The target is an HPt domain-containing protein from Bacillariophyta.

Target sequence: MSTQVIDWDEAMQQCGEDEEFLRELLGDLRDETNTQMAKMEEVIRNPTGSPFVELHRAAHVIKGAASNLMCSQLRDTALALESAATSAANAPDGATNPAVIDTVKAKFEELKNAVCLYNAHLTSLNV

Starting nanobody, numbered sequentially along its chain: QVQLVESGGGSVQPGGSLRLSCVVSGYTSSIRFLGWFRQVPGKGLEWVSGIKTKSGTTYYADSVKGRFTISQDNAKNTVYLQMNSLKPEDTAMYYCAALVYDETPRGLYFYWGKGTQVTVSS

Folding the sequences together gives this model.
Amino acid sequence: MSTQVIDWDEAMQQCGEDEEFLRELLGDLRDETNTQMAKMEEVIRNPTGSPFVELHRAAHVIKGAASNLMCSQLRDTALALESAATSAANAPDGATNPAVIDTVKAKFEELKNAVCLYNAHLTSLNV
Amino acid sequence: QVQLVESGGGSVQPGGSLRLSCVVSGYTSSIRFLGWFRQVPGKGLEWVSGIKTKSGTTYYADSVKGRFTISQDNAKNTVYLQMNSLKPEDTAMYYCAALVYDETPRGLYFYWGKGTQVTVSS
């Protein structure tokens, strides 16, 4: 079993083959992702206001940044959470429906796993 | 294709020690980084430790620094995780993983073993 972290050749091509610049952008993605993950964990722990809207917004930020750096797992898991959160926000009973809540939490866990792999691979790159 | 096989898991009391092994085969020269992740059922993956296979440089999550030691034996294509001062919070399935540059399709990939269970309980 394998999991692609990044299309390295395409990312390098988009950065003009400048590996140091790519490393900088990968670090920026890590920092933004960790910031958004911390926000989402707090929303899940202490839901107030519109938690599904908050989850959608945070996932959207990660999705956009990951797309720009060819990090397909991070992008796809962020998209899945964004989509689940949007559906939950639009559901008439979403805030109290266990199936809706469980789906959103499952997508959040998938995103957490993708972030874990992303961060670990940056350690191998000295970022 | 890279293959990884973990061993050394088991049950131990708090304060005890275990040593995990991960035997690696396949395209070992393409491996950039070997490491250990762990997962509690119903929780996400947590990165534990890693080693750059060429330089020998080691890395640890804050939660295990000072208690766990990663090492390698290149003659045996094996990576070890020595786990000391084990706590109930260390109970998890431990996975060995290799970060590989692969060209089909191209990119950086993690390859995974099947895991070995570590249980720390009174």
């Amino acid at each position: 079993m394998s999991t692609q972290v990044i299309d390295w050749d395409e990312a390098m091509q988009q950065c003009g083959e400048d590996e140091e610049f790519l490393r900088e952008l990968l670090g920026d993605l890590r920092d933004e992702t960790n910031t958004q993950m911390a926000k989402m964990e707090e929303v899940i722990r202490n839901p107030t206001g519109s938690p599904f809207v908050e989850l959608h917004r945070a996932a959207h930020v990660i999705k956009g940044a990951a797309s720009n750096l060819m990090c397909s797992q991070l992008r796809d898991t962020a998209l899945a959470l964004e989509s689940a959160a949007t559906s939950a926000a639009n559901a008439p009973d979403g805030a109290t429906n266990p199936a809706v809540i469980d789906t959103v939490k499952a997508k959040f866990e998938e995103l957490k796993n993708a972030v874990c792999l992303y961060n670990a691979h940056l350690t191998s790159l000295n970022v | 294709q890279v293959q990884l096989v973990e061993s050394g898991g088991g049950s131990v009391q708090p304060g005890g020690s275990l040593r995990l092994s991960c035997v690696v085969s396949g395209y070992t020269s393409s491996i950039r980084f070997l490491g250990w992740f762990r997962q509690v059922p119903g929780k996400g993956l947590e990165w534990v430790s890693g080693i750059k296979t060429k330089s020998g440089t080691t890395y640890y999550a804050d939660s295990v620094k000072g208690r766990f030691t990663i090492s390698q034996d290149n003659a045996k294509n094996t990576v070890y995780l020595q786990m000391n001062s084990l706590k109930p919070e260390d109970t998890a399935m431990y996975y060995c993983a290799a970060l590989v540059y692969d060209e089909t399709p191209r990119g950086l990939y993690f390859y995974w073993g099947k895991g070995t269970q570590v249980t720390v309980s009174s």

All the structures and binding effects here come from computation, and none has been measured.

## Candidate 1: L99M and F110R

In the binder's CDR3 loop, Leu99 rests against target His121, while Phe110 touches target Val5, Leu117 and His121 and makes a backbone hydrogen bond with Thr3. Would L99M with F110R make a stronger or a weaker binder?

Far weaker, the prediction says, with no reliable bound structure. A charged arginine probably suits the greasy Val5 and Leu117 poorly, though the methionine may share the blame. The starting design remains the template for further mutations.

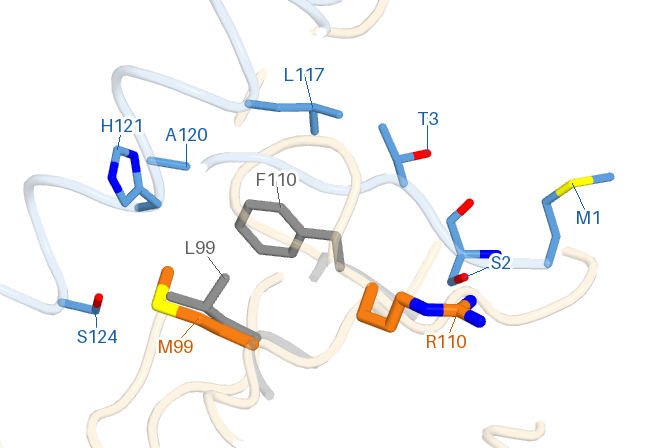
F110R and L99M, overlaid on the earlier design's pose near target Leu117 and His121, with old side chains gray, new ones orange and target residues blue. Throughout, dashed lines are the polar contacts of just the one model drawn; a bond that most other predictions lack is treated as absent in the text.

## Candidate 2: P105N and L108T

Also in CDR3, Pro105 only grazes target Gln4. Binder Leu108 pairs its backbone with target Val5 and Ile6 and leans on Ile6 and Trp8. Do P105N and L108T strengthen the binder's hold?

Yes, predicted binding is much stronger. Thr108 keeps the backbone pairing and adds hydrogen bonds to the target's Ile6 backbone and His121. Its hydroxyl seems to link the target's N-terminal stretch with a helix, which leucine cannot do. Asn105 still only brushes Gln4, but may contribute too. This becomes the template.

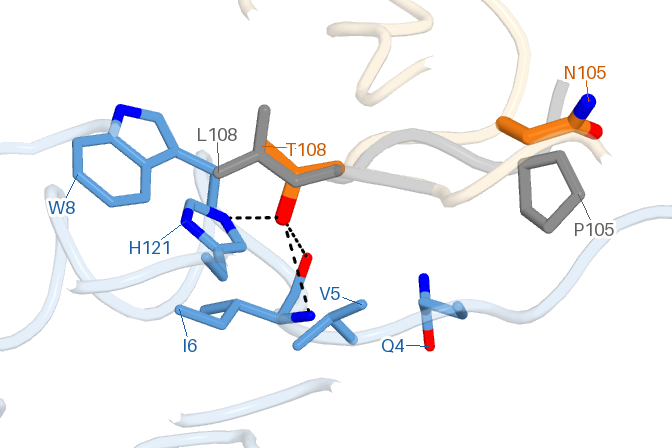
L108T and P105N beside target Gln4, Ile6 and His121.

## Candidate 3: Y101F and T108L

Tyr101 in CDR3 touches target Trp8 and hydrogen-bonds to Asp9, and binder Thr108 makes the bonds just described. Is binding diminished by Y101F and T108L?

Yes, sharply, in the prediction, and no dependable complex emerges. Each mutation removes a hydroxyl from a hydrogen-bonding residue, a plausible cost that can't be divided between them. The template stays.

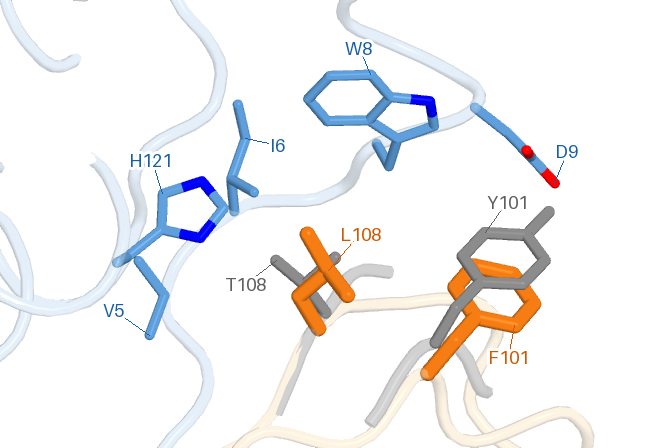
T108L and Y101F near target Ile6, Asp9 and His121.

## Candidate 4: V100T and F110Y

Val100 in CDR3 has no lasting target contact, while binder Phe110 lies against target Val5 and Leu117. Would V100T with F110Y be stronger or weaker?

Stronger, the modelling suggests. Tyr110 gives up the backbone bond to target Thr3 but keeps both hydrophobic contacts and hydrogen-bonds to the backbone of Leu117 and His121. A ring with a polar tip seems to suit this spot, although Thr100, still out of contact, could help indirectly. Both mutations join the template.

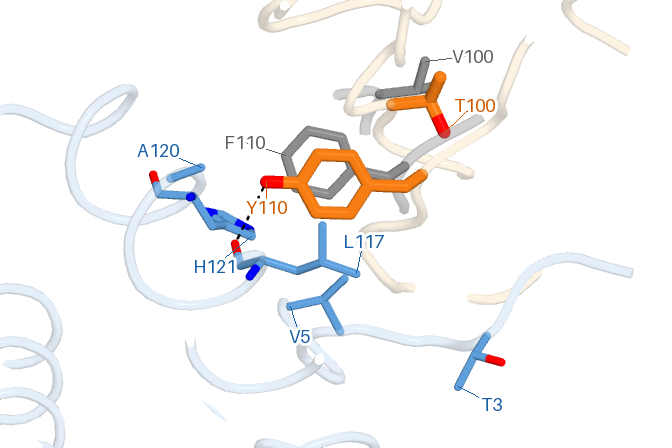
F110Y and V100T with target Val5, Leu117 and His121.

## Candidate 5: L34I and Y111F

Leu34 in CDR1 makes no steady contact with the target, and Tyr111 in CDR3 touches target Ser2. Do L34I and Y111F tighten the grip?

No, computed binding gets weaker. Ile34 stays clear of the target and Phe111 still meets Ser2. Binder Lys52 loses some contact with target Ser124, but little else explains the drop. The template is unchanged.

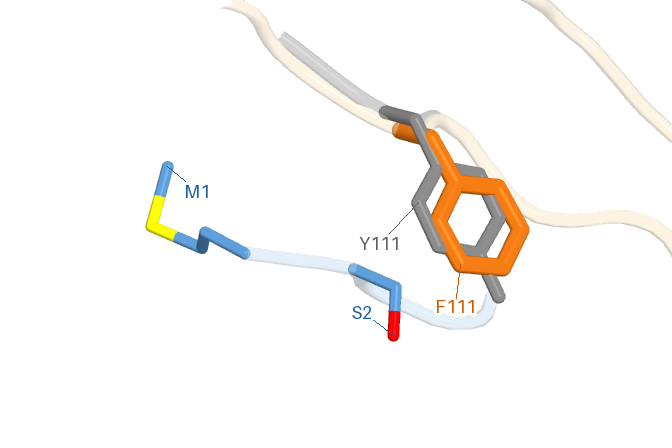
Y111F next to target Met1 and Ser2.

## Candidate 6: T108L and Y110W

Binder Thr108 and Tyr110 both hydrogen-bond to target His121, and Tyr110 also covers Val5 and Leu117. Is binding diminished with T108L and Y110W?

Yes, the predicted loss is large. Leu108 touches target Ile6, Trp8 and His121, and Trp110 reaches Ala120, but neither hydrogen-bonds to His121. Extra hydrophobic bulk apparently can't replace those polar links, and both mutations are dropped.

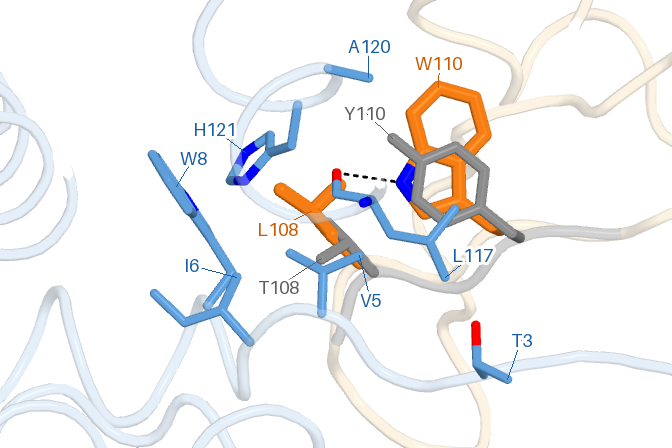
Y110W and T108L among target Ile6, Trp8, Leu117, Ala120 and His121.

## Candidate 7: S29D, R32E, L34I and Y111F

In CDR1, Ser29 and Leu34 lack steady target contacts and Arg32 just brushes target Trp8. Binder Tyr111 touches target Ser2. Would S29D, R32E, L34I and Y111F together be stronger or weaker?

Stronger, by prediction. None of the new CDR1 residues holds the target, Phe111 keeps Ser2, and binder Tyr59 gains contact with target Asn126. Since L34I and Y111F fared worse on their own, the acidic pair makes the difference, though the contacts don't reveal how. All four enter the template.

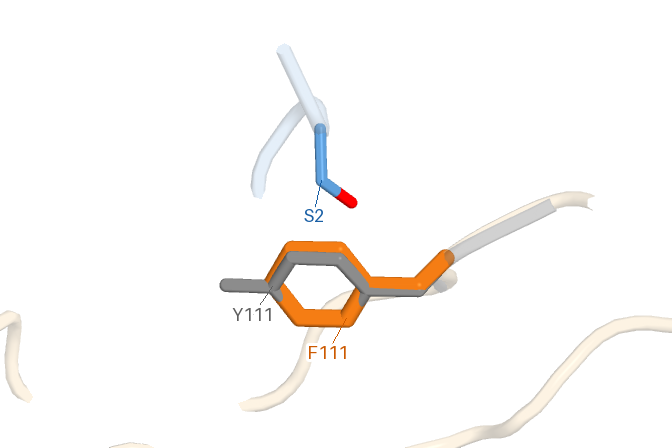
Y111F beside target Ser2.

## Candidate 8: Y59F, Y101P, Y109F and Y110F

Four binder tyrosines hydrogen-bond to the target: Tyr59 in CDR2 to Asn126, and in CDR3, Tyr101 to Asp9, Tyr109 to Gln4 and Tyr110 to the Leu117 and His121 backbone. Do Y59F, Y101P, Y109F and Y110F strengthen the hold?

No, modelled binding is far weaker. The phenylalanines keep some contact, Pro101 keeps none, and all those hydrogen bonds vanish. Their combined loss is the likely cause, so the template keeps its tyrosines.

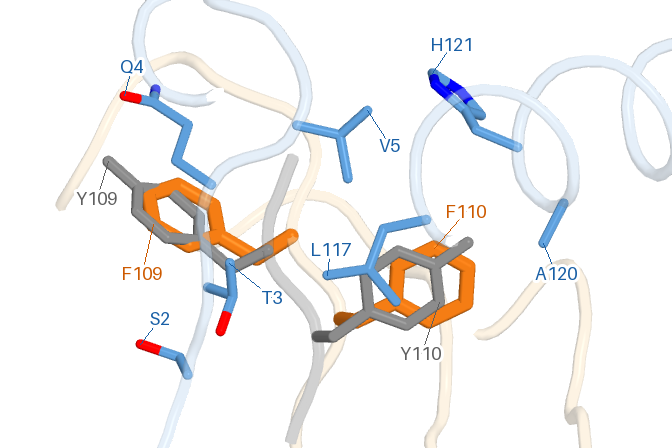
Y110F and Y109F near target Gln4, Leu117 and His121.

## Candidate 9: T108S and Y110L

Binder Thr108 bonds to target Ile6 and His121, and Tyr110 spans target Val5 and Leu117. Is binding diminished by T108S and Y110L?

Yes, it is expected to fall steeply, and the binder finds no convincing placement. Serine keeps a hydroxyl but lacks threonine's methyl, while leucine has neither ring nor hydroxyl, so both may fit less snugly. Neither is kept.

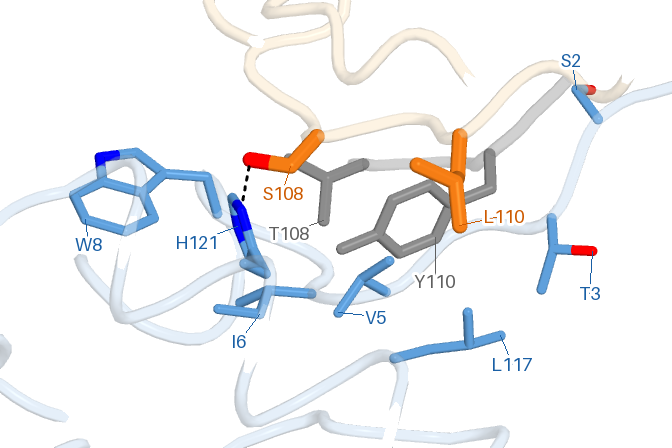
T108S and Y110L near target Val5, Ile6, Leu117 and His121.

## Candidate 10: Y59L and L99E

Binder Tyr59 touches target Thr123 and bonds to Asn126, while binder Leu99 sits against target His121. Would Y59L with L99E be stronger or weaker?

Much weaker, it seems from the prediction. Leu59 retains only Thr123. Glu99 hydrogen-bonds to target His121 and Ser124, but binder Thr108 loses its bonds to His121 and, through its side chain, Ile6. The glutamate may be competing for the histidine. The template stands.

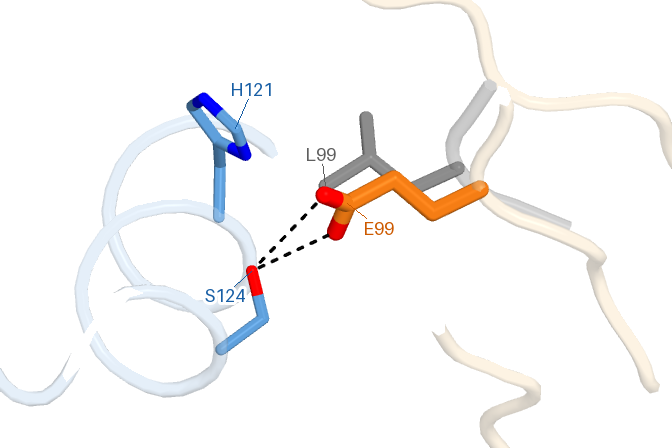
L99E with target His121 and Ser124.

## Candidate 11: F33W, L99N, T108S and Y110H

Phe33 in CDR1 touches target Ser124, and binder Leu99, Thr108 and Tyr110 surround target His121. Do F33W, L99N, T108S and Y110H improve the hold?

No, predicted binding is far weaker, with no trustworthy bound arrangement. Three of the mutations reduce the nonpolar surface around His121, which may matter, but no single cause can be picked out. None is carried forward.

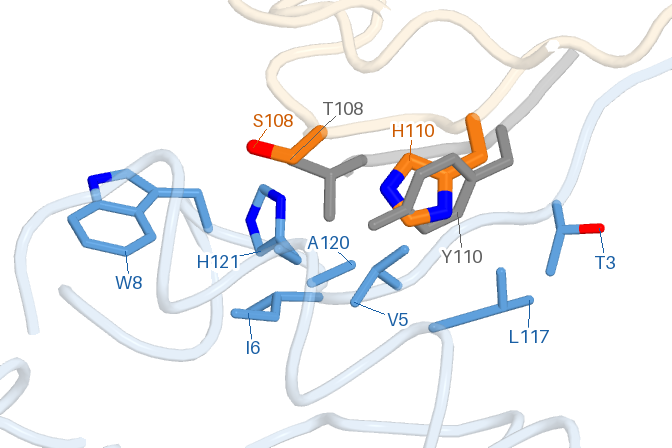
Y110H and T108S near target Ile6, Leu117 and His121.

## Candidate 12: R106I and Y109R

Arg106 in CDR3 forms salt bridges with target Asp7 and Glu10. Binder Tyr109 lies along target Ser2, Thr3 and Gln4, hydrogen-bonding to the last. Is binding diminished with R106I and Y109R?

Yes, greatly, as computed. Ile106 touches target Asp9 but forms no salt bridges, and Arg109 trades the Gln4 bond for one to Ser2. A greasy isoleucine may sit poorly among acidic residues, though Arg109 could also be responsible. The template holds.

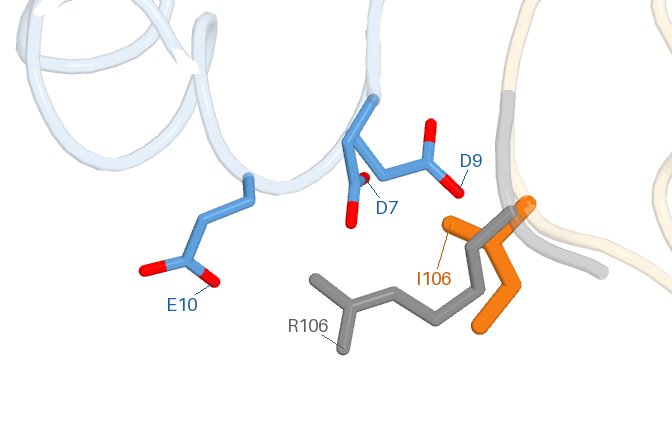
R106I beside target Asp7, Asp9 and Glu10.

## Candidate 13: L99G and Y109N

Binder Leu99 contacts target His121, and Tyr109 runs along target Ser2 to Gln4. Would L99G with Y109N be stronger or weaker?

Weaker, the model indicates. Gly99 has no side chain to offer, Asn109 touches only Gln4, and binder Thr108 again loses its side-chain bonds to target Ile6 and His121. Leu99 may help hold that arrangement together, and the template stays as it is.

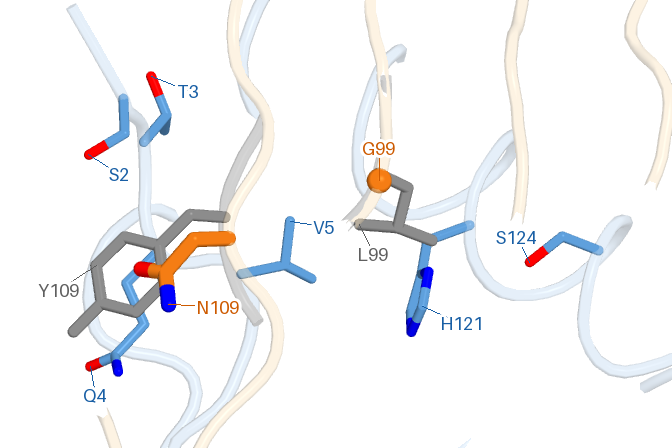
Y109N and L99G near target Gln4 and His121.

## Candidate 14: N105L and T108I

In this template, Asn105 has a backbone hydrogen bond to target Gln4, and Thr108 links target Ile6 and His121. Do N105L and T108I strengthen binding?

No, it is predicted to weaken. Leu105 loses contact, and binder Arg106 swaps its salt bridges for one with target Asp9. Ile108 is branched like threonine and touches target Val5, Ile6, Trp8 and His121, but has no hydroxyl, suggesting that shape alone isn't enough. Both mutations are left behind.

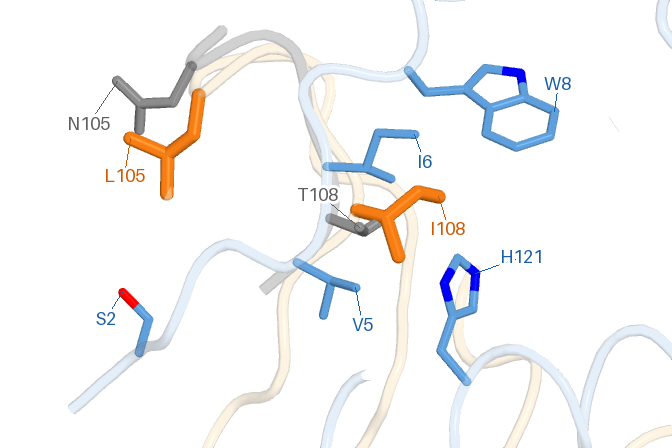
T108I and N105L with target Val5, Ile6, Trp8 and His121.

## Candidate 15: R106N and Y109T

Binder Arg106 pairs with target Asp7 and Glu10, and Tyr109 bonds to target Gln4. Is binding diminished by R106N and Y109T?

No, predicted binding is about the same. Asn106 makes backbone hydrogen bonds with target Trp8 and Asp9, Thr109 touches Thr3 and Gln4, and binder Asn105 gains contact with Gln4. These seem to compensate, so the salt bridges look replaceable. With no clear gain, the template is retained.

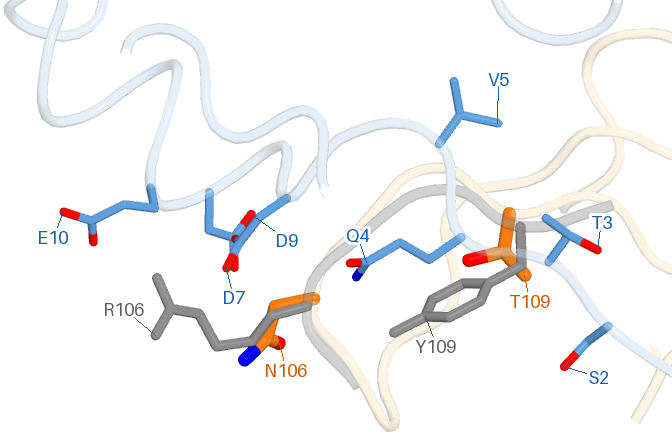
R106N and Y109T near target Thr3, Gln4, Asp7, Asp9 and Glu10.

## Candidate 16: R106A and Y109Q

The starting point is again binder Arg106 with its salt bridges and Tyr109 along target Ser2 to Gln4. Would R106A with Y109Q be stronger or weaker?

Weaker, according to the calculation. Ala106 makes the same backbone bonds Asn106 did, but Gln109 only skims the target, and binder Tyr101 loses some contact with target Asp9. Poorer contact at 109 may separate this from the previous candidate. The template carries on.

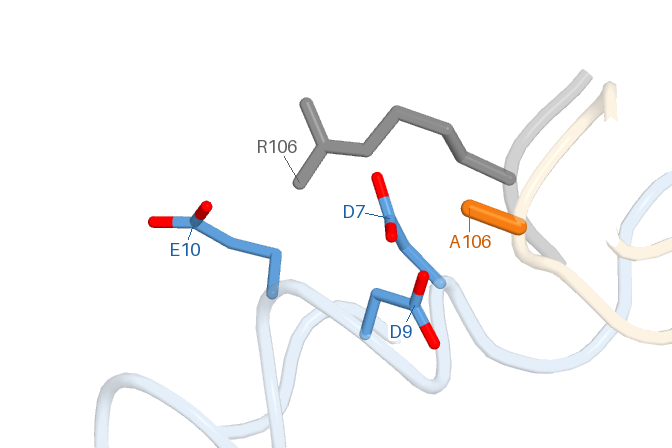
R106A next to target Asp7, Asp9 and Glu10.

## Candidate 17: F33Y and K52D

Binder Phe33 touches target Ser124, and Lys52 in CDR2 hydrogen-bonds to that serine's backbone. Do F33Y and K52D firm up the hold?

No, modelled binding is much weaker. Tyr33 keeps its contact, but Asp52 hardly reaches Ser124. Aspartate is short and can't donate a hydrogen bond to a backbone carbonyl as lysine can, making it the likelier cause. Neither mutation is adopted.

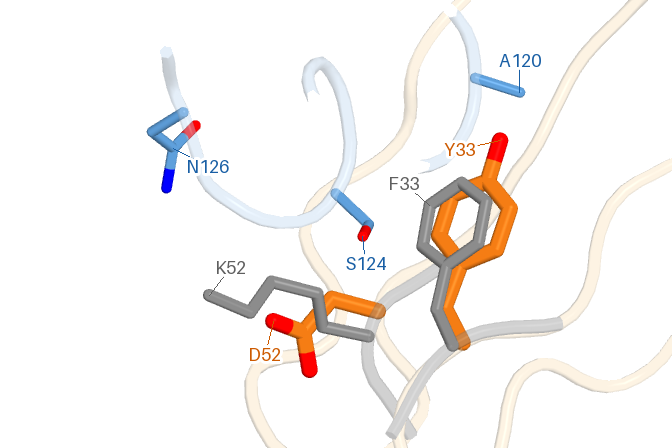
F33Y and K52D near target Ser124 and Asn126.

## Candidate 18: L99I, Y101F, T104V and Y110E

In CDR3, Leu99 meets target His121, Tyr101 bonds to target Asp9, Thr104 has no stable contact, and Tyr110 covers target Val5 and Leu117. Is binding diminished by L99I, Y101F, T104V and Y110E?

Yes, severely, in the prediction, which yields no credible complex. Putting glutamate's charge on a hydrophobic patch is one suspect, and losing Tyr101's hydroxyl is another. The template stays.

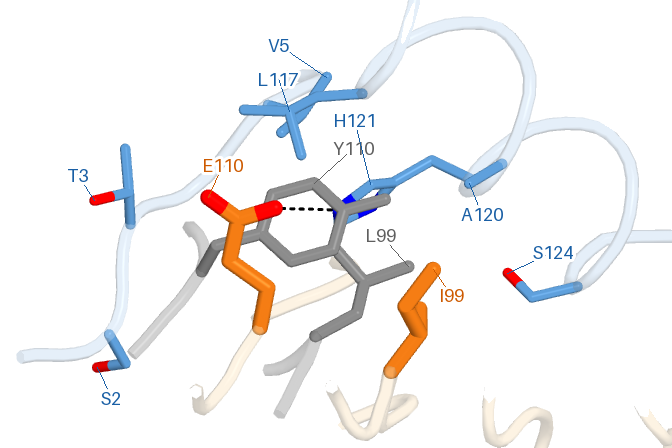
Y110E and L99I near target Val5, Leu117 and His121.

## What this target wants

The best design is candidate 7, which carries S29D, R32E, L34I, V100T, P105N, L108T, F110Y and Y111F. It is predicted to bind far better than the start, with a confidently modelled interface.

Its sequence: QVQLVESGGGSVQPGGSLRLSCVVSGYTDSIEFIGWFRQVPGKGLEWVSGIKTKSGTTYYADSVKGRFTISQDNAKNTVYLQMNSLKPEDTAMYYCAALTYDETNRGTYYFWGKGTQVTVSS

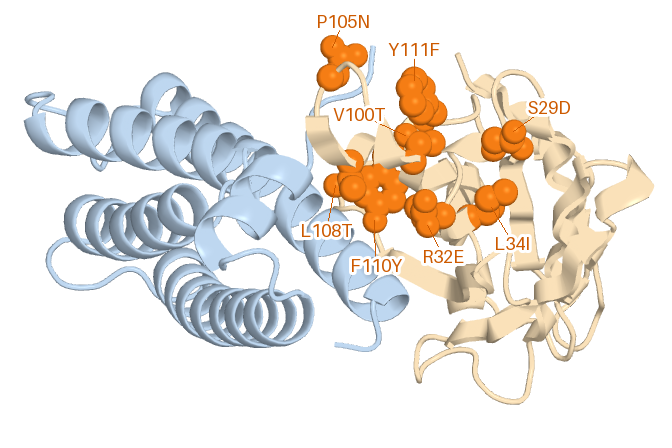
The final complex, with the target pale blue, the binder pale orange and side chains that differ from the start as orange spheres.

The predictions favor a CDR3 that pairs its backbone with the target's N-terminal stretch while gripping the helix around Leu117 and His121. They prefer threonine at binder position 108 and tyrosine at 110, each combining nonpolar contact with a hydroxyl, supported by leucine at 99. Every candidate that replaced one of these three fared worse, though always with other mutations present.

Around that core, they favor binder tyrosines at 59 and 101, facing target Asn126 and Asp9, and lysine at 52 to reach Ser124. Positions 106 and 109 are more flexible, with asparagine and threonine together matching arginine and tyrosine. The acidic CDR1 pair helps for reasons that remain unclear. The binder's framework residues Phe37, Leu45, Trp47 and Trp112 also cover the target helix, but were never varied.

The changes to avoid, as far as these predictions go, are charges at binder positions 99 and 110, aspartate at 52, and trading the interface's well-placed hydroxyls for hydrophobic bulk.